# Nanobody substitutions against a HicA family toxin

The site on this type II toxin-antitoxin HicA family toxin from Eubacteriales mixes nonpolar side chains with polar groups across helices, strands and loops. A binder must cover the former without stranding the latter. All structures and outcomes described here were computed, not measured.

Target sequence: MISSYSDLDRVCKALGLEKKPVKKGHIWKGFANGKYVWIVVHHNNDGRNIPTGTFRQYVRKLGFNNPEEYFNFLKNL

Starting nanobody: QVQLQESGGGLVQPGGSLRLSCAASGSISSYNTTGWYRQPPGKQREWVATILRSGSTVYADSVKGRFAISRDNAKNTVYLQMNDLKPEDTAVYYCNANKPSEGSWGQGTQVTVSS

The predicted pose of the binder on its target:
């Protein structure tokens, strides 16, 4: 299962997180899924795949138990 | 900060149904996500279902097709209809509501599925 930065953007928007631009990318921040989220993304909304280790960190930070829950959330948007 | 209070838990036999309610002390229409989590005995709390501000719903695989989350903005209440309950659904169920500046949890309600 592979996620793109575009997919992540869709998930973060659906969760209602705030997007804050920084020099080389952006930050997603705010409360979601029962926890405070602070995610730095060095890419813009493109179709490139997120590296596996980075992706697993995003999943955990977003409050999903595992990548499967993330993909279930994504596919139902 | 909104206060959340769950109700509707109890003891039920396998195959039975329960409806959980989560009453909010203020407007829930401004929250980006409202959802249900559960903590089974001896396990970590896990995500169950979310309803988005748009009304879209998402479910964990273990409950999809059996549980339905819904929201009544006029009553500031979110519901979890649980059907075809199984022993593995036994847990304390928590309600949660989030917006960027604020995240709130309820106190939990016990659901026990046992014959």
């Amino acid at each position: 299962m592979i996620s793109s930065y575009s997919d992540l953007d869709r998930v973060c928007k659906a969760l209602g997180l705030e997007k804050k631009p920084v020099k080389k990318g952006h930050i997603w921040k705010g409360f979601a899924n029962g926890k405070y989220v602070w995610i730095v993304v060095h890419h813009n909304n493109d179709g490139r795949n997120i590296p596996t280790g980075t992706f697993r960190q995003y999943v955990r930070k977003l409050g999903f138990n595992n990548p499967e829950e993330y993909f279930n959330f994504l596919k139902n948007l | 900060q909104v206060q959340l209070q769950e109700s509707g838990g109890g003891l039920v036999q396998p195959g039975g149904s329960l409806r959980l309610s989560c009453a909010a002390s203020g407007s829930i229409s401004s929250y980006n996500t409202t959802g249900w989590y559960r903590q089974p005995p001896g396990k970590q709390r896990e995500w169950v279902a979310t309803i988005l501000r748009s009304g879209s719903t998402v479910y964990a695989d273990s409950v999809k097709g059996r549980f339905a989350i819904s929201r009544d903005n006029a009553k500031n209440t979110v519901y979890l209809q649980m059907n075809d309950l199984k022993p593995e659904d036994t847990a304390v169920y928590y309600c949660n509501a989030n917006k960027p500046s604020e995240g709130s949890w309820g106190q939990g309600t016990q659901v026990t599925v046992s014959s």

Numbering is sequential along each chain, not by an antibody scheme. Each round altered the incumbent, the best design so far, and was judged against it. Substitutions always refer to the nanobody.

## Round 1: Gly103Arg

Gly103 in CDR3 grazed the target's Phe31. The arginine variant ranked lower. Its side chain lay against the target's Phe31 and Gly34 but found no charge partner, which may have made it costly to bury.

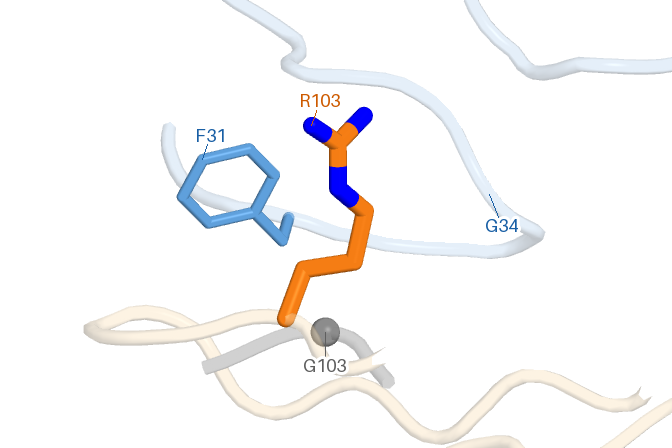
Gly103Arg near target Phe31 and Gly34, with the old side chain gray, the new one orange and target residues blue. Here and below, any dashes link polar atoms that lie close in one sampled model; the description keeps to bonds found in a majority of the models.

## Round 2: Thr33Trp

Thr33 in CDR1 rested on the target's helical Leu15. Tryptophan scored far below the incumbent. No reliable pose emerged, perhaps because the indole was too large for this spot.

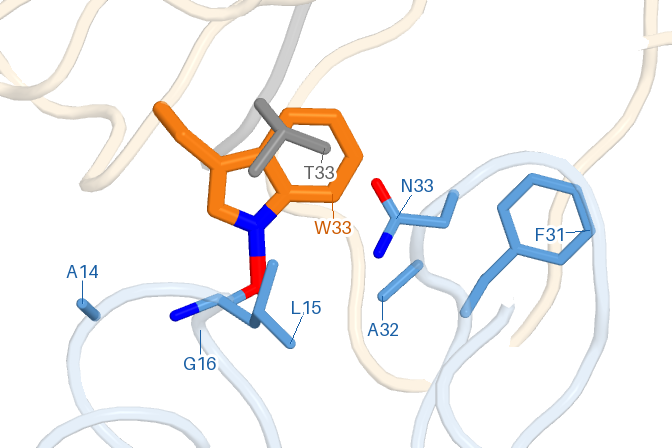
Thr33Trp near target Leu15, Phe31 and Asn33.

## Round 3: Lys99Met

Lys99 in CDR3 made only glancing contact with the target's Phe31. Methionine was predicted to bind much more weakly. It too skimmed Phe31, but despite gains elsewhere, nanobody Pro100 lost its backbone hydrogen bond to Phe31 and Asn98 left the target's Ala32. The loop may have shifted.

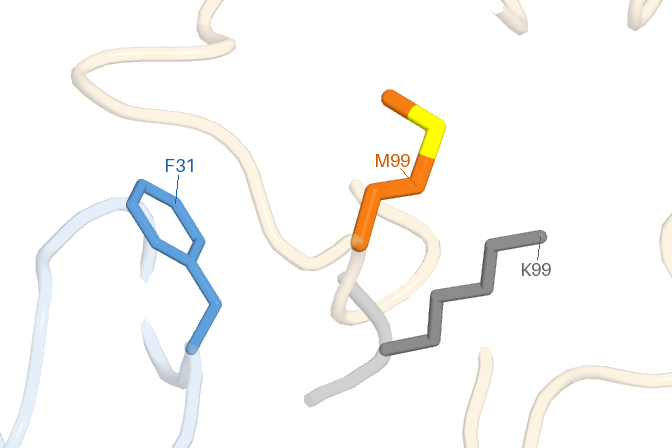
Lys99Met near target Phe31.

## Round 4: Thr50Leu

Thr50 in CDR2 scarcely reached the target's Asn33 and Phe73. Leucine ranked higher and was carried forward. It packed against Phe73, plausibly because a longer nonpolar side chain could reach the aromatic ring. The contacts gained elsewhere, and the loss of the Pro100 backbone bond, also occurred with Lys99Met, so they alone explained neither outcome.

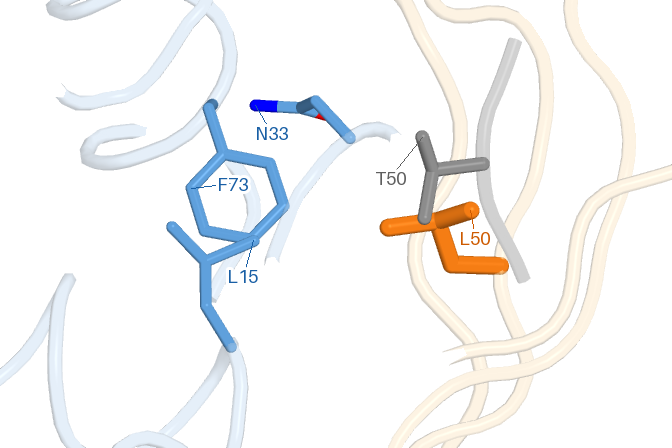
Thr50Leu near target Leu15, Asn33 and Phe73.

## Round 5: Tyr59Thr

Tyr59 in CDR2 brushed the target's Asn76. Threonine was expected to help, and it joined Leu50 in the incumbent. Its own contact stayed marginal, but framework Trp47 gained a hydrogen bond to the backbone of the target's Glu69, suggesting an indirect benefit.

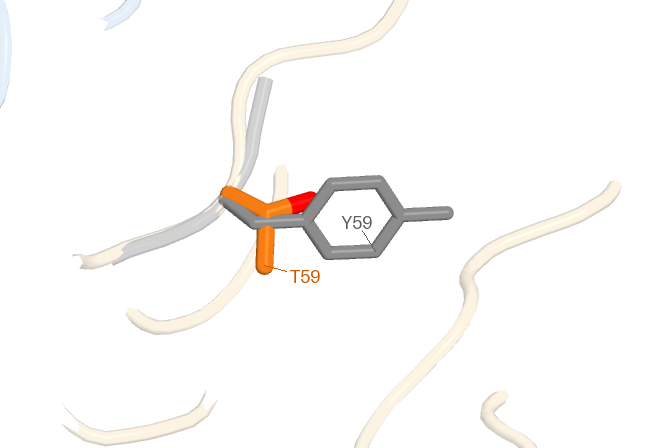
Tyr59Thr, with no target residue close enough to be drawn.

## Round 6: Asn98Met

Asn98 in CDR3 lay against the target's Phe31 and Ala32 and hydrogen-bonded to its Gly34 backbone. Methionine ranked far lower. It added contact with the target's Asn33 but could not keep that bond, and Trp47 lost its bond to Glu69. The longer side chain may have crowded the target's loop.

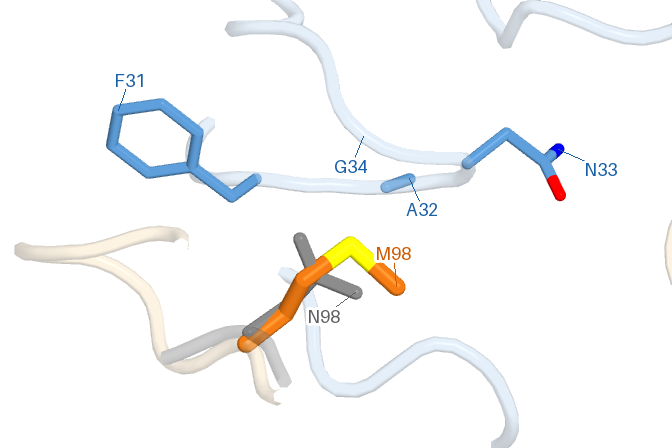
Asn98Met near target Phe31, Ala32, Asn33 and Gly34.

## Round 7: Leu52Arg

Leu52 in CDR2 lightly touched the target's Ala14. Arginine was expected to hurt considerably. It contacted the target's Gly16 and hydrogen-bonded to its backbone, but in a different pose, suggesting that the original arrangement could not accommodate a long, charged side chain.

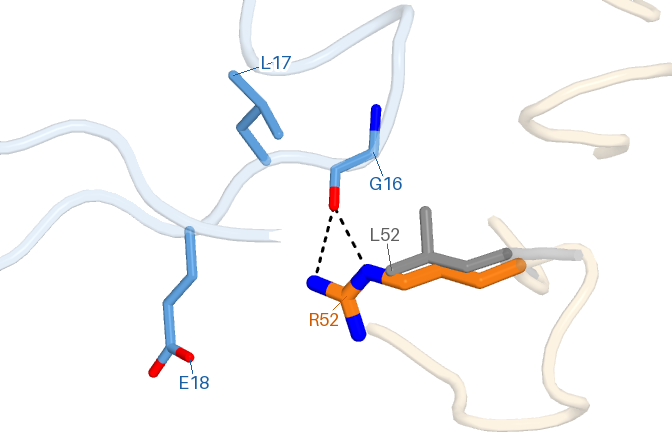
Leu52Arg near target Gly16, Leu17 and Glu18, with the old binder laid onto the new pose.

## Round 8: Gly103Ile

Gly103 still only skimmed the target's Phe31. Isoleucine scored far below the incumbent. It packed on the target's Phe31 and Gly34, while the Asn98 and Trp47 hydrogen bonds disappeared. Since arginine had also lost ground, this position probably needed glycine's small size or flexibility.

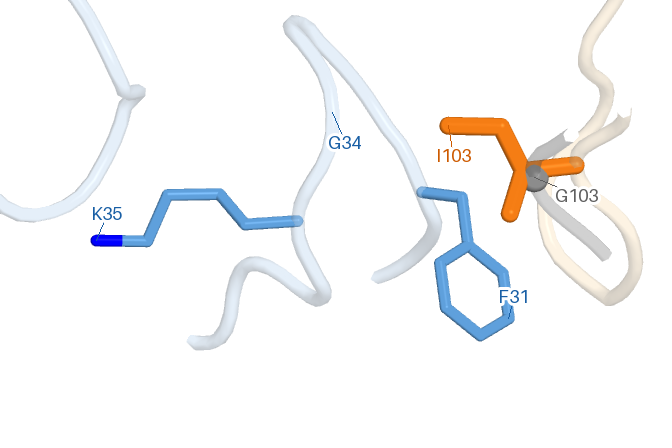
Gly103Ile near target Phe31, Gly34 and Lys35.

## Round 9: Thr33Arg and Asn98Phe

Thr33 contacted the target's Leu15, and Asn98 its Phe31, Ala32 and Gly34. The pair was predicted to bind much more weakly. Arg33 added a hydrogen bond to the Leu15 backbone, whereas Phe98 packed on Phe31 and Gly34 without asparagine's bond. Added bulk at either position could have been responsible.

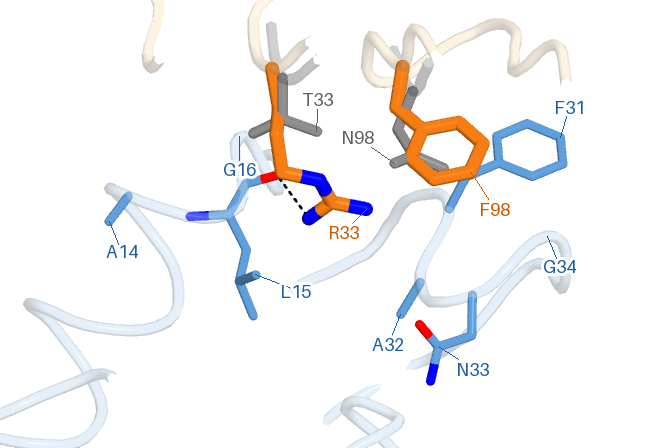
Thr33Arg and Asn98Phe near target Leu15, Phe31 and Gly34.

## Round 10: Glu102Tyr and Gly103Ile

Both original CDR3 residues bordered the target's Phe31 with little contact. This combination ranked far lower. Tyr102 remained peripheral, and Ile103 again met Phe31 and Gly34 as the Asn98 and Trp47 bonds vanished. The result resembled Gly103Ile alone, leaving tyrosine's effect unresolved.

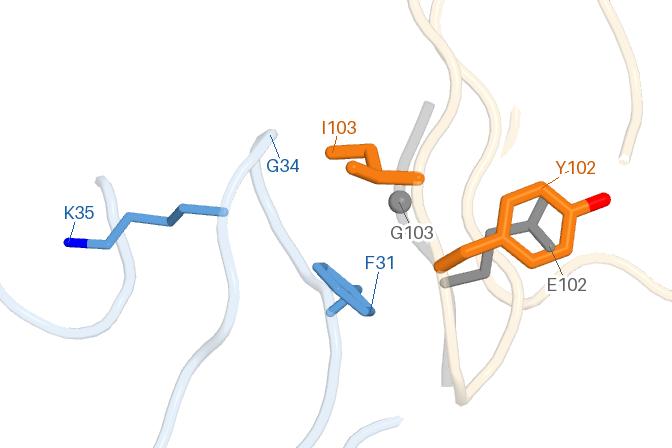
Glu102Tyr and Gly103Ile near target Phe31, Gly34 and Lys35.

## Round 11: Thr59Tyr and Glu102Phe

Thr59 grazed the target's Asn76, and Glu102 its Phe31. The variant scored below the incumbent. The backbone of Tyr59 hydrogen-bonded to Asn76, Phe102 stayed marginal, and Trp47 lost its bond to Glu69. This mirrored round 5, although phenylalanine may also have contributed.

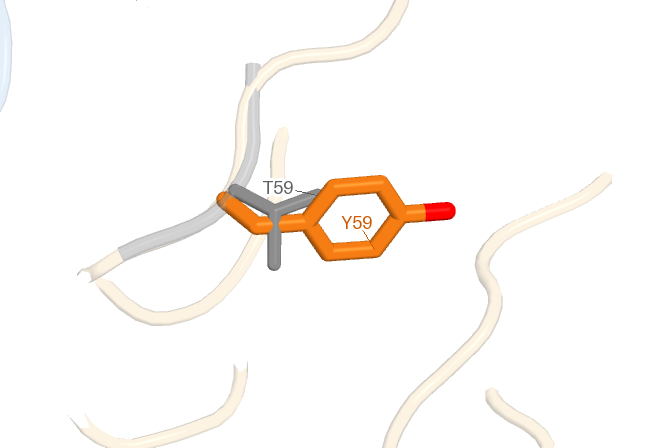
Thr59Tyr, with no target residue close enough to be drawn.

## Round 12: Asn98Leu

Leucine replaced the similarly sized Asn98, which touched the target's Phe31, Ala32 and Gly34. Much weaker binding was predicted. Leu98 hardly reached the target's Leu15 and Phe31, while nanobody Thr33 and Tyr37 lost packing against Leu15 and Asn33, respectively. The branched, nonpolar side chain apparently fitted poorly.

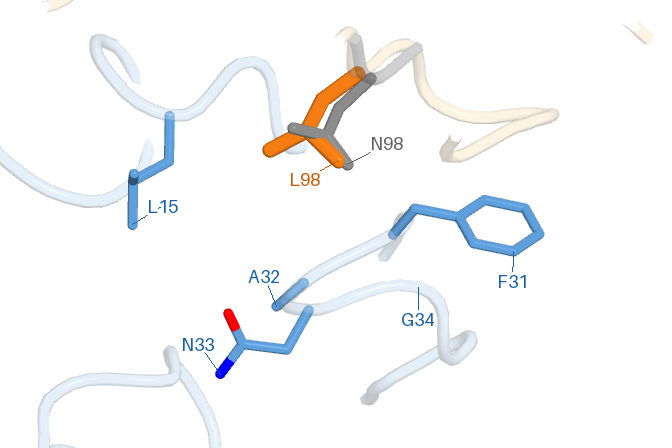
Asn98Leu near target Leu15, Phe31 and Gly34.

## Round 13: Leu50Val

In the incumbent's model, Leu50 now touched the target's Phe73 only lightly. Valine ranked lower. Its contact was similarly faint, so the contacts did not explain the difference, although both valine and threonine have less reach than leucine.

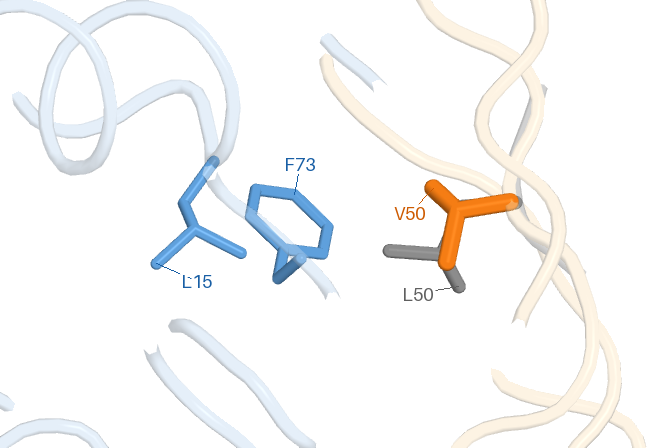
Leu50Val near target Leu15 and Phe73.

## Round 14: Asn96Glu and Asn98Pro

Asn96 in CDR3 skirted the target's Asn33 and Gly34, while Asn98 met its Phe31, Ala32 and Gly34. Together the substitutions were expected to hurt greatly. No dependable pose was found; a buried charge, a backbone constrained by proline, or both might have been the cause.

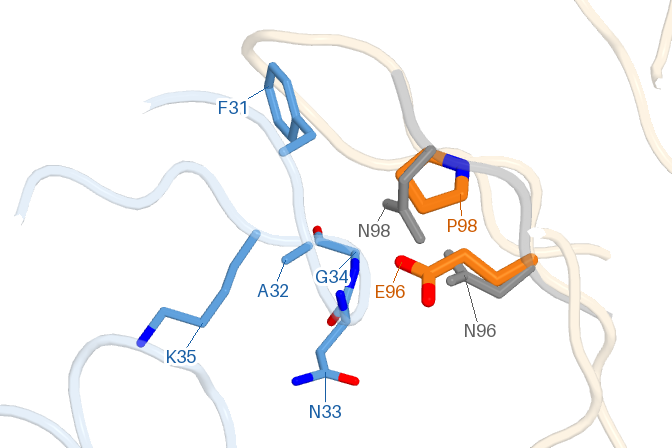
Asn96Glu and Asn98Pro near target Phe31, Asn33 and Gly34, with the variant laid onto the earlier design's pose.

## Round 15: Asn98Gly

This substitution removed the side chain that engaged the target's Phe31, Ala32 and Gly34. It scored far below the incumbent. Gly98 kept only a trace of contact with Phe31, and the Trp47 bond to Glu69 was lost. Glycine probably left a gap or loosened CDR3.

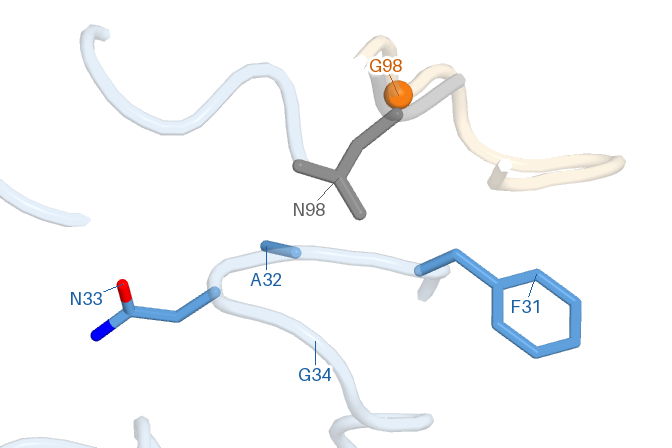
Asn98Gly near target Phe31, Ala32 and Gly34.

## Round 16: Asn96Leu

Asn96 sat at the fringe of the target's Asn33 and Gly34. Leucine was predicted to bind more weakly. It packed against Asn33, and nanobody Asp61 gained a hydrogen bond to the target's Asn72, but Asn98 lost its hold on Ala32 and Gly34. A nonpolar group may have been ill suited to this polar loop.

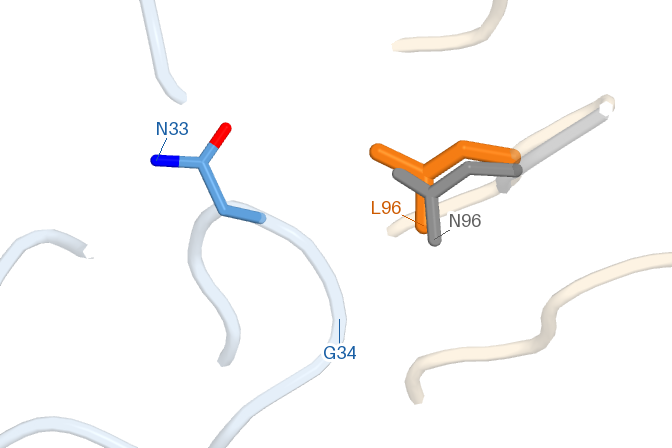
Asn96Leu near target Asn33 and Gly34.

## Round 17: Asn98Ala and Pro100Ile

Asn98 contacted the target's Phe31, Ala32 and Gly34, while Pro100 lay on its Glu18 and again shared a backbone hydrogen bond with Phe31. The pair ranked higher and became the incumbent. Ala98 packed on Phe31 without the Gly34 bond, Ile100 kept proline's contacts, and nanobody Lys99 gained a backbone bond to Phe31. A compact side chain and the removal of proline may have let CDR3 pair more closely with the target's strand, but neither substitution was tested alone.

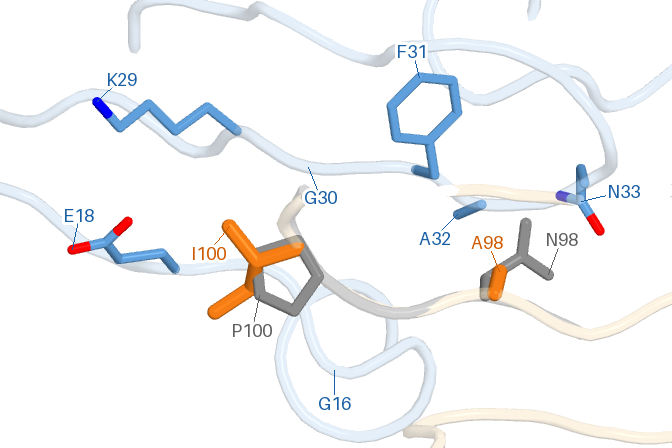
Asn98Ala and Pro100Ile near target Glu18, Phe31 and Ala32.

## Round 18: Asn96Ile and Ser101Asn

In CDR3, Asn96 grazed the target's Gly34, and Ser101 its Phe31. This variant scored far below the incumbent. Both new side chains made little contact, and despite added CDR2 packing, the Lys99 bond to Phe31 and the Trp47 bond to Glu69 disappeared. Either substitution could have unsettled the loop.

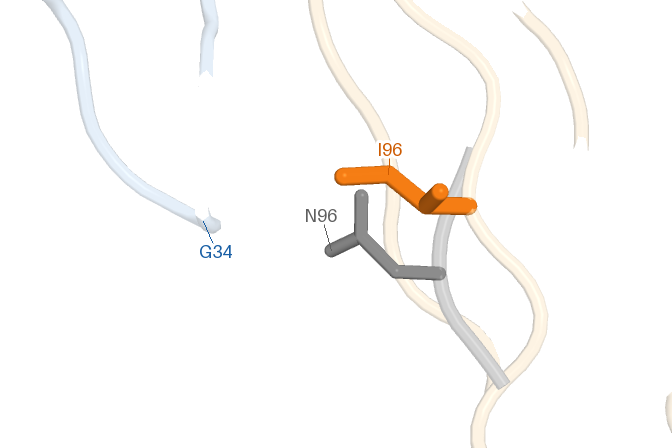
Asn96Ile near target Gly34.

## What the target wants from a binder

The best design came from round 17. It carried Thr50Leu, Tyr59Thr, Asn98Ala and Pro100Ile, ranked far higher than the starting nanobody, and had a confidently predicted interface.

Final sequence: QVQLQESGGGLVQPGGSLRLSCAASGSISSYNTTGWYRQPPGKQREWVALILRSGSTVTADSVKGRFAISRDNAKNTVYLQMNDLKPEDTAVYYCNAAKISEGSWGQGTQVTVSS

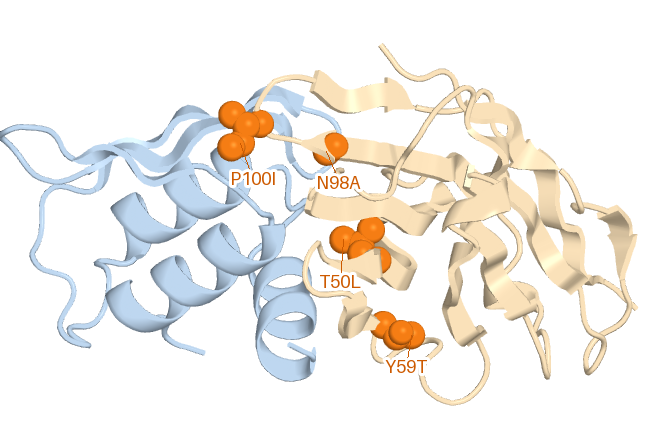
The final complex, with the target pale blue, the binder pale orange and side chains that differ from the start as orange spheres.

The predictions favored a CDR3 that paired backbone to backbone with the target's Phe31 through Lys99 and Ile100, with compact Ala98 packed alongside. On the helical side, they favored leucine at position 50, near the target's Phe73, and threonine over tyrosine at 59.

Untested positions carried much of the remaining modelled interface. The nanobody's aromatic Trp47 covered the target's Phe64, Glu69, Asn72 and Phe73, and Val58 also met Phe73. Asp61 formed a salt bridge with the target's Lys75, while Tyr37 and Asn32 hydrogen-bonded to its Asn33 and Gly16, respectively.

The predictions also favored keeping the nanobody's small Thr33, nonpolar Leu52, polar Asn96, Lys99 and Gly103. They argued against bulk at 33 and 103, arginine at 52, and either large nonpolar side chains or glycine at 98. New local contacts often accompanied a lower rank when the pose shifted or existing hydrogen bonds were lost.